# Substitutions in a minibinder against a DUF86 domain-containing protein

The target was a DUF86 domain-containing protein from Clostridia.

Target sequence: MIDKDKINSKIIFIKERLSDLSALAKLSEEDFKSDKRNLASSCYWLQTSIEAMIDIVQHIAVKEGLIKFGDITSADFFKVLAEKGIVSEENLIKYIQMIKFCNRIVHIYQEVSEDEVIKIIKNNLNDFEEFLKEIVRHIRNKNDL

Starting binder sequence: SWALMTAPTTAFLRNNPAVTRRLLDLLLAMGEDEDPDDPDTPAGRFLREVVRRAEEADRRAQQ

The two are predicted to dock like this:
């Protein structure tokens, strides 16, 4: 069955990274760009937060027996959760975009622009909160059964 | 392309399930390392059209 302590530990980790990212998001674009460490830490915190999201999704998909033949990628696991109503289809698009952004950081870091990161931390951090809300709702429903 | 998922775009997708499914199908058909911001991909072209239509719908709602 799902390991709720493992999931909660990942939720806490993501919430802590959101706090760190939110502090950087308060900087003006000029102040953000004035210190190269801001880009590096933003990318690392975004990457590790998205990786934690993927870990949660994979854990749920595996432990609840949702994986089918041909389900291979992280995006496939998120799709399976959407098919089961654990996450919404409109949020699934966001989550797939987050996975692809994470892959760019990991594999093609030179193509991740400072302007793109600034836009994400200022405008898209709520996408993590929406994910966490959907996961918390799911694990609470498991308790009620 | 994550940066393109603005509030108008999210609202447009919520209100247009067929568009949402089309975009999902295109994104899921891409390789894991492919960039949906690349305008030469079907997913990238469609995403930019969705963003444009979402912005038009948002502007009309504010008039």
């Amino acid at each position: 069955m799902i390991d709720k302590d493992k999931i909660n530990s990942k939720i806490i980790f993501i919430k802590e990274r959101l706090s760190d990212l939110s502090a950087l998001a308060k900087l003006s674009e000029e102040d953000f760009k004035s210190d190269k460490r801001n880009l590096a830490s933003s990318c690392y915190w975004l990457q590790t937060s998205i990786e934690a999201m993927i870990d949660i999704v994979q854990h749920i998909a595996v432990k609840e027996g949702l994986i089918k033949f041909g389900d291979i990628t992280s995006a496939d696991f998120f799709k399976v959760l959407a098919e089961k109503g654990i996450v919404s289809e409109e949020n699934l698009i966001k989550y797939i975009q987050m996975i692809k952004f994470c892959n760019r950081i990991v594999h093609i870091y030179q193509e991740v622009s400072e302007d793109e990161v600034i836009k994400i931390i200022k405008n898209n951090l709520n996408d993590f909160e929406e994910f966490l809300k959907e996961i918390v709702r799911h694990i609470r429903n498991k308790n009620d059964l | 392309s994550w940066a393109l998922m603005t509030a108008p775009t999210t609202a447009f997708l919520r209100n247009n399930p067929a568009v949402t499914r089309r975009l999902l199908d295109l994104l899921l058909a891409m390789g894991e390392d492919e960039d949906p911001d690349d305008p030469d991909t079907p997913a990238g072209r469609f995403l930019r059209e969705v963003v444009r239509r979402a912005e038009e719908a948002d502007r009309r709602a504010q008039q």

All structures and binding effects described here were predicted by computation, not measured.

## S1A and E32Q

The first mutant carried S1A and E32Q. Binder S1 had hydrogen-bonded to target Q97, while binder E32 had rested against target T73 and formed hydrogen bonds with S74 and N103. Applied together, the substitutions yielded a far looser predicted binder. No reliable binding pose emerged, so the lost hydroxyl and the lost negative charge could not be separated as causes.

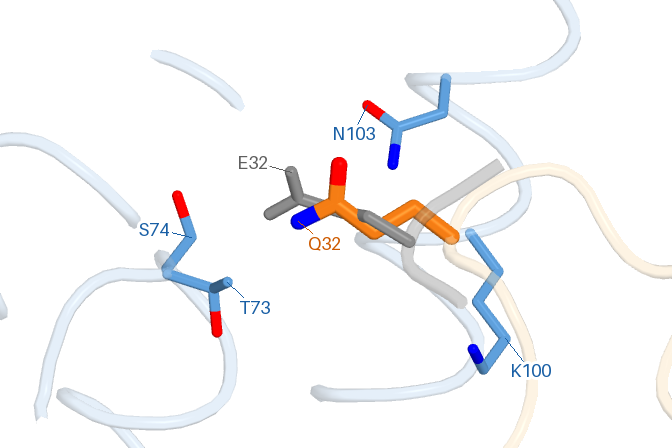
E32Q near target T73, S74, K100 and N103, with the old side chain gray, the new one orange and target residues blue. The close-ups each come from a single predicted structure, whose polar contacts are dashed; a bond that most other predictions lack is treated as absent in the text.

## T20I and E32K

T20I altered a residue of the binder's second helix that lay against target E89 and I93, and E32K reversed the charge at position 32. Placed in the starting design, the pair shifted predicted binding very unfavorably. The complex could not be modelled with confidence. Both mutants so far had removed the acid at 32, suggesting that negative charge suited the neighborhood of target K100, although neither isolated that change.

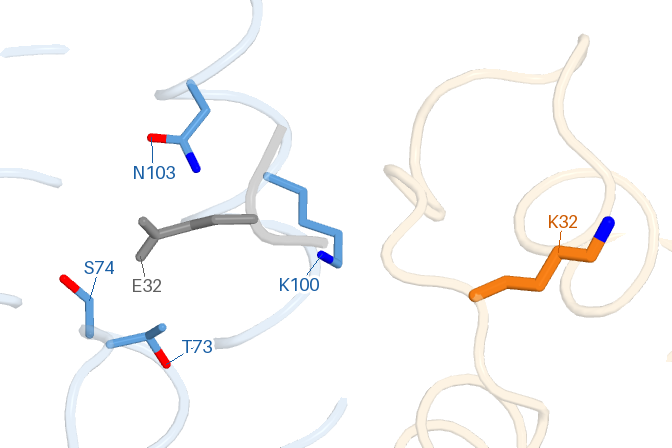
E32K, overlaid on the earlier pose, near target T73, S74, K100 and N103.

## L28F

L28F enlarged a second-helix residue that contacted target K79 and I96. According to the prediction, it made the binder better at holding the target, and the mutant became the working design. The ring kept both contacts and also reached target A75, probably covering more nonpolar surface, although binder M30 drew back from target K100.

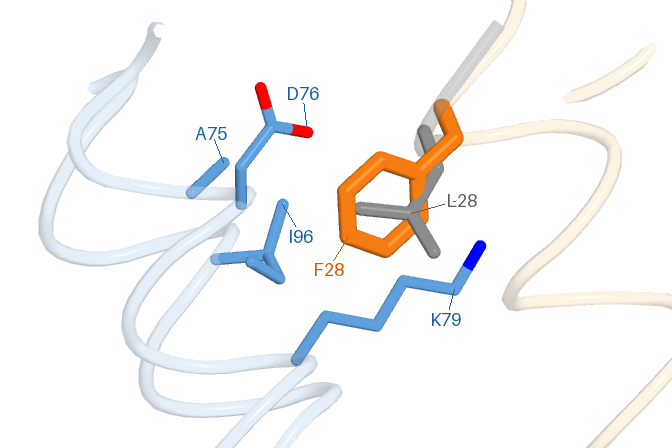
L28F beside target A75, D76, K79 and I96.

## E32D and F46L

E32D shortened the acid whose backbone bonded to target N103, while F46L changed a third-helix residue with no lasting target contact. The pair yielded a predicted binder about equivalent to the working design and was not retained. Binder D32 only grazed target K100 and N103. A shorter side chain of the same charge appeared tolerable.

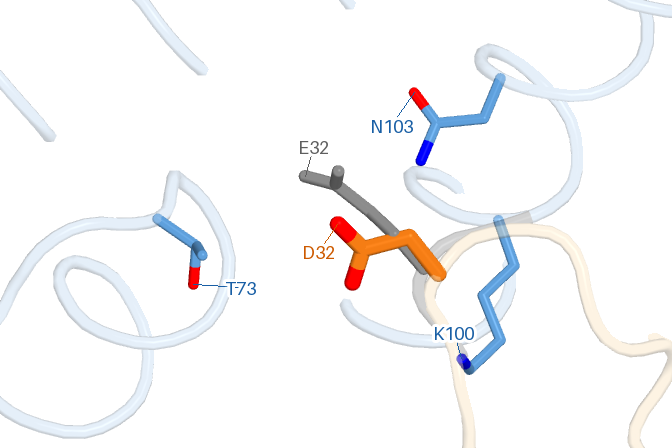
E32D near target T73, K100 and N103.

## M30Y

M30Y replaced a loop methionine that brushed target K100. In the working design, it shifted predicted binding sharply for the worse. No dependable pose was found, and a rigid aromatic ring may have fitted this loop less well than flexible methionine.

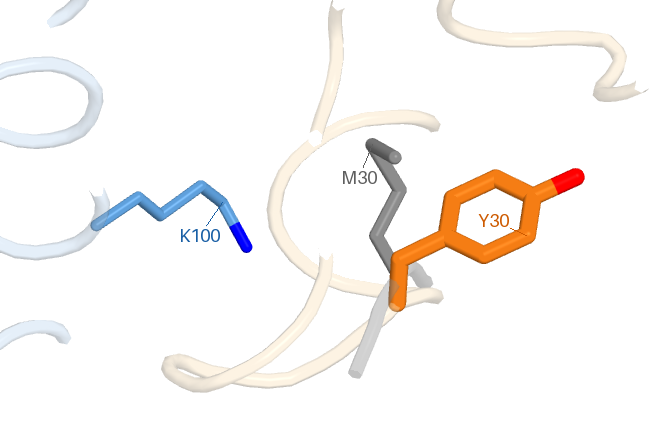
M30Y beside target K100.

## L27R and E32D

L27R replaced a leucine lying against target I93, and E32D again shortened the residue bonded to target N103. According to the prediction, they made the binder much worse at holding the target, and its placement became uncertain. Since E32D had been tolerated earlier, the likelier cause was a charged arginine on a hydrophobic patch.

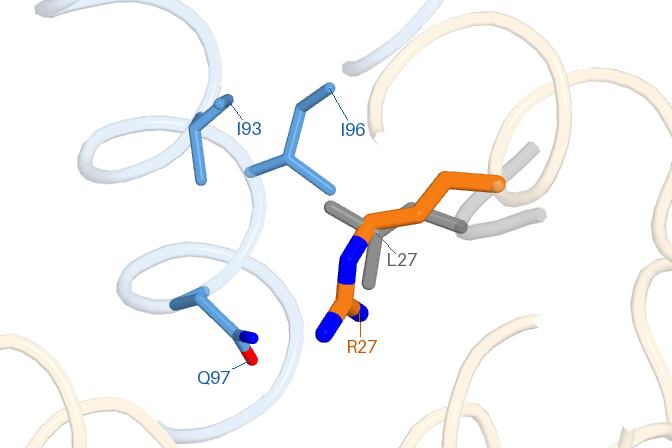
L27R near target I93, I96 and Q97.

## F28M and E34Q

F28M removed the ring that contacted target A75, K79 and I96, and E34Q neutralized a loop residue at the edge of target K100. Together they yielded a looser predicted binder. Both new residues kept the same partners, but binder T20 lost contact with target I93. Methionine may have filled the site less snugly, or the missing charge may have weakened attraction to K100.

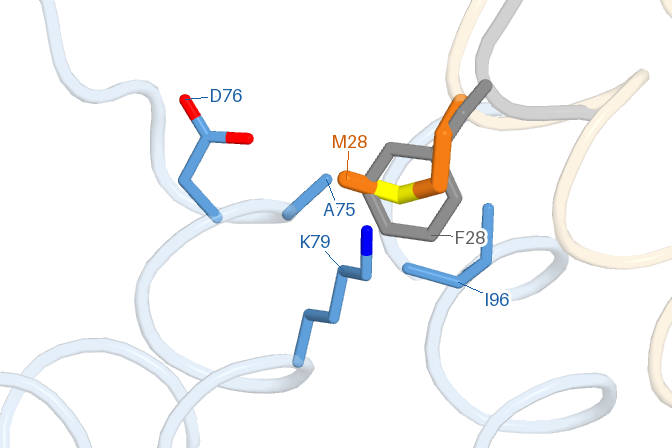
F28M beside target A75, D76, K79 and I96.

## A3E and D37Q

A3E changed an alanine resting on target K119, and D37Q neutralized a loop residue with no persistent target contact in the working design. The pair shifted predicted binding favorably and was carried forward. Binder Q37 hydrogen-bonded to target R104, and binder E34 gained a backbone hydrogen bond to target K100. Binder E3 still met K119 but lay near the like-charged target E116, so the new bonds may have outweighed some repulsion.

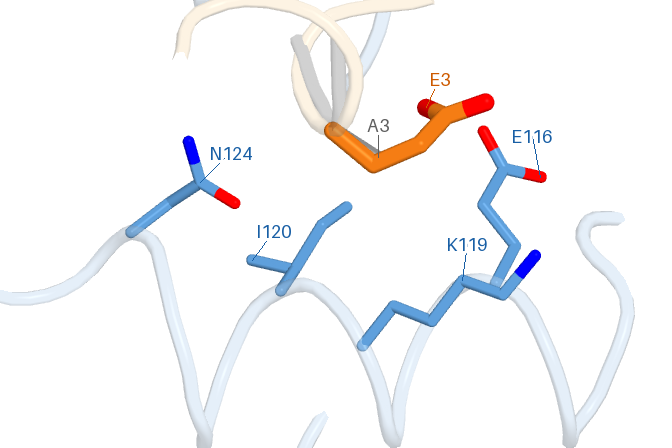
A3E near target E116, K119, I120 and N124.

## E32D and T41G

This mutant combined E32D, at a residue touching target T73 and N103, with T41G, at a loop position without stable target contact. According to the prediction, they made the binder better at holding the target, and both were kept. Binder D32 retained the backbone bond to N103 but left T73. Binder S1 exchanged target Q97 for E116, binder T10 and L27 gained contacts with target E90 and Q97 respectively, and binder W2 lost target L46 and its backbone bond to N124. Glycine may have let the chain settle differently, though its contribution was not isolated.

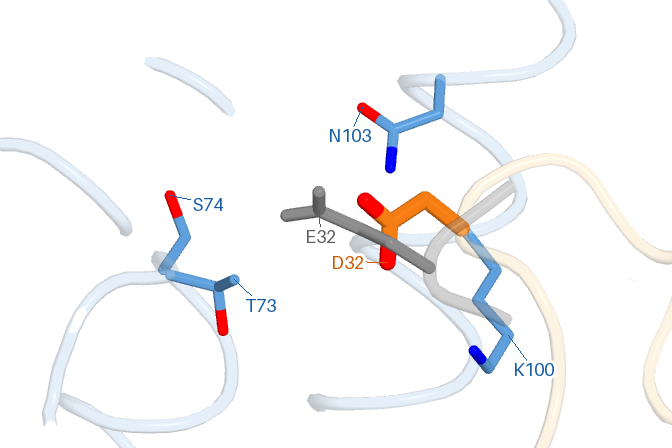
E32D near target T73, S74, K100 and N103.

## M30Y and A43Y

M30Y replaced the methionine, now resting on target K100 again, and A43Y enlarged a third-helix residue that had no regular target partner. They yielded a much looser predicted binder. Binder Y30 lost K100, binder Y43 only skimmed target I93 and Q97, and the binder's N-terminal contacts rearranged. Given its earlier effect alone, M30Y was probably sufficient to explain the decline.

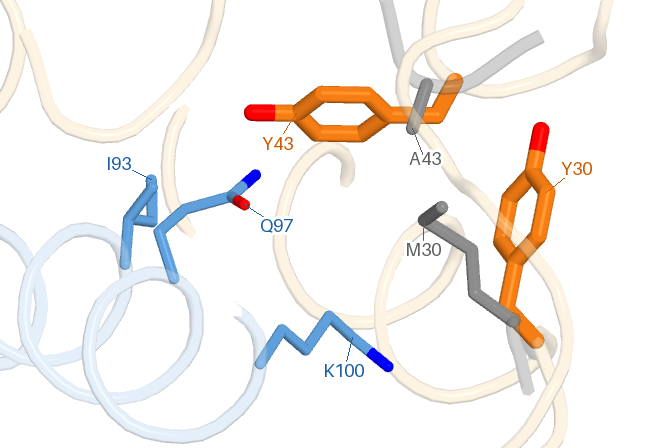
M30Y and A43Y with target I93, Q97 and K100.

## T9V and E34D

T9V changed a first-helix residue without lasting target contact, and E34D shortened an acid lightly touching target K100 and R104. In the working design, they shifted predicted binding very unfavorably. Neither new residue engaged the target consistently. Despite gains elsewhere, binder T10 lost target E90, and binder L27 lost target I96 and Q97. One possibility was that the threonine hydroxyl had stabilized the start of its helix.

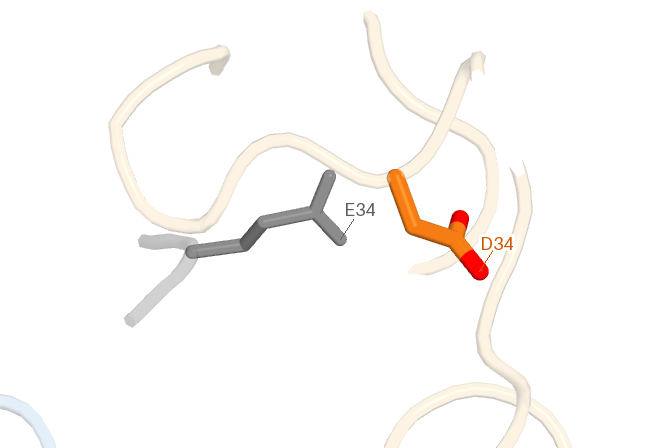
E34D, with the old binder overlaid on the new pose and no target residue close enough to draw.

## M30Y and A61S

M30Y, at the contact with target K100, was next paired with A61S, at a residue near the binder's C-terminus that did not engage the target. The prediction made this binder far worse at holding the target, with no trustworthy pose. The recurring result again implicated tyrosine at 30.

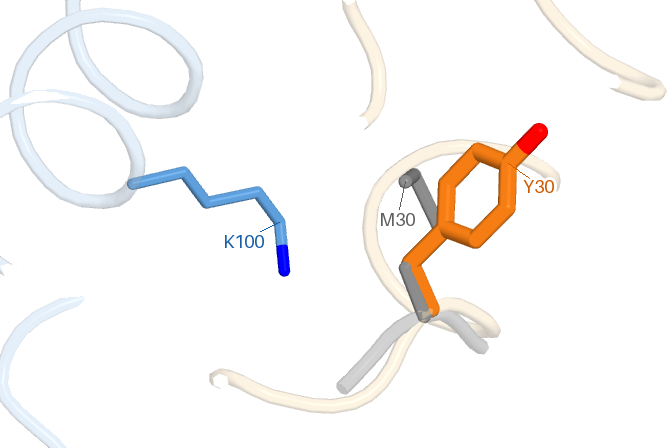
M30Y near target K100.

## E3A and E34D

E3A restored alanine where glutamate had touched target K119 and approached E116, while E34D shortened the acid bordering target K100 and R104. The pair yielded a tighter predicted binder, which became the working design. Binder A3 lightly touched target K119, I120 and N124, binder D34 kept its marginal contacts, and binder S1 settled against target E116. Relief of charge repulsion was a plausible explanation. The result also suggested that E34D alone had not caused the decline seen with T9V.

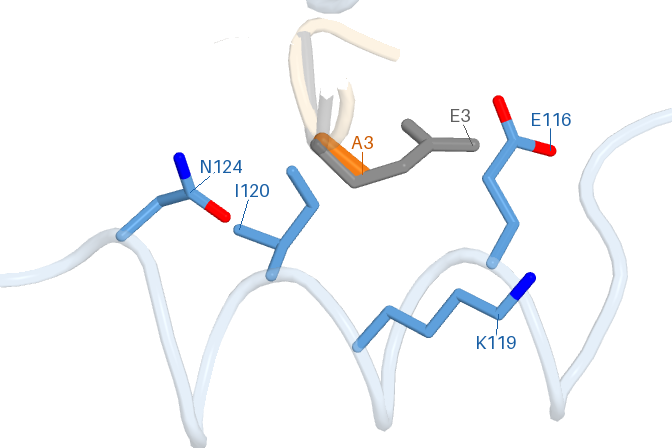
E3A near target E116, K119, I120 and N124.

## M30L

M30L put a branched side chain in place of the methionine lying on target K100. It shifted predicted binding strongly for the worse. Binder L30 formed a backbone hydrogen bond to K100 but lost the packing. Together with the tyrosine mutants, this suggested that the site favored methionine's long, unbranched shape over hydrophobicity alone.

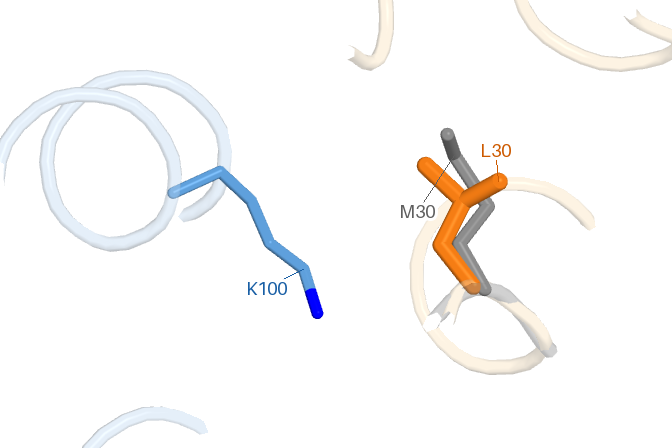
M30L beside target K100.

## M5S and L47I

M5S shortened a residue that lay across target I93 and K94 and bonded through its backbone to N124, while L47I altered one that grazed target Q97. According to the prediction, they made the binder much worse at holding the target. No reliable pose remained to inspect, but small, polar serine probably could not replace methionine's nonpolar contact.

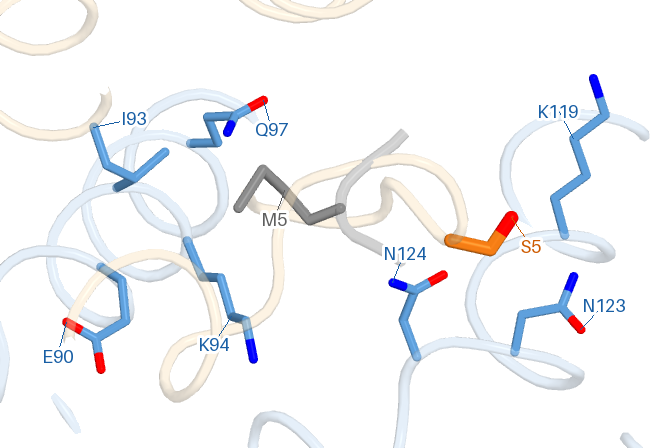
M5S, overlaid on the earlier pose, near target residues including I93, K94 and N124.

## M5F and P36D

M5F replaced the same methionine on target I93 and K94, and P36D replaced a loop proline resting on target Q97 and K100. Together they yielded a far looser predicted binder. Binder F5 kept methionine's contacts and added target Q97, while binder D36 hydrogen-bonded to Q97 and still met K100, so local contacts did not explain the result. Elsewhere, binder W2 and T20 gained contacts, but binder S1 lost target E116 and binder T10 lost target E90. Ring bulk or the loss of proline's rigidity may have displaced the binder.

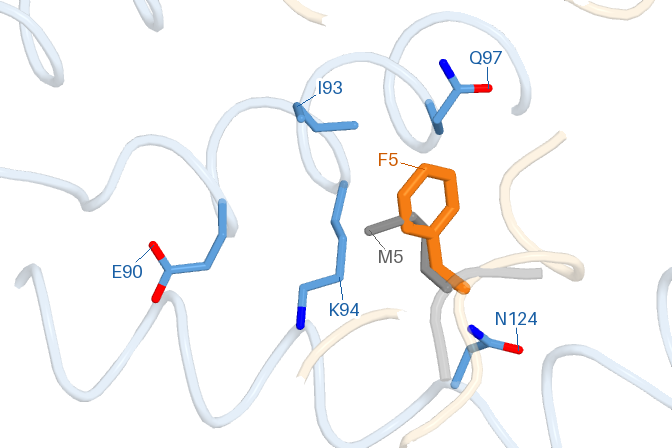
M5F near target E90, I93, K94, Q97 and N124.

## The final design and the target's preferences

The best design was the one reached with E3A and E34D. It differed from the start by L28F, E32D, E34D, D37Q and T41G, and was predicted to bind far better, with a confidently modelled interface.

Final binder sequence: SWALMTAPTTAFLRNNPAVTRRLLDLLFAMGDDDDPQDPDGPAGRFLREVVRRAEEADRRAQQ

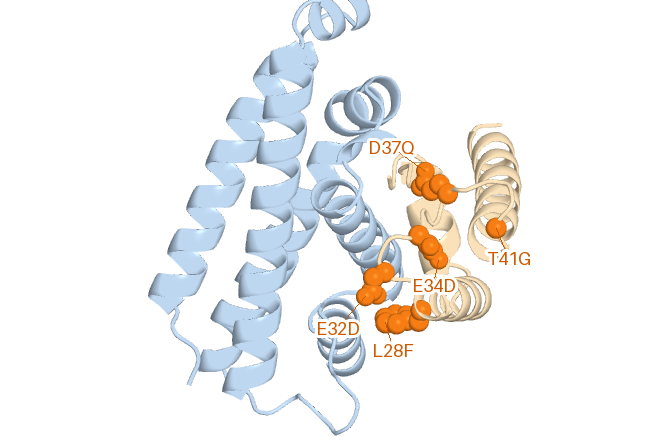
The final complex, with the target pale blue, the binder pale orange and side chains that differ from the start shown as orange spheres.

The predictions favored a hydrophobic face against the target helix bearing I93 and I96, supplied by binder M5, L13, L23, L24, L27 and F28. Phenylalanine at 28 was the only improvement isolated by a single substitution. Binder W2, which was never varied, lay among target I50, M98, F101, I120 and F128 and hydrogen-bonded to D127. At the edge, binder R14 and R21, also unvaried, formed salt bridges with target E90 and E89.

Around target K100, N103 and R104, the predictions favored a binder loop with methionine at 30 and an acid at 32. The best design also had aspartate at 34, proline at 36, glutamine at 37 and glycine at 41, with uncharged alanine at 3 near target E116, although these were tested only in pairs. The clearest changes to avoid were tyrosine or leucine at 30. Paired substitutions argued more tentatively against arginine at 27, serine or phenylalanine at 5, valine at 9 and loss of the negative charge at 32.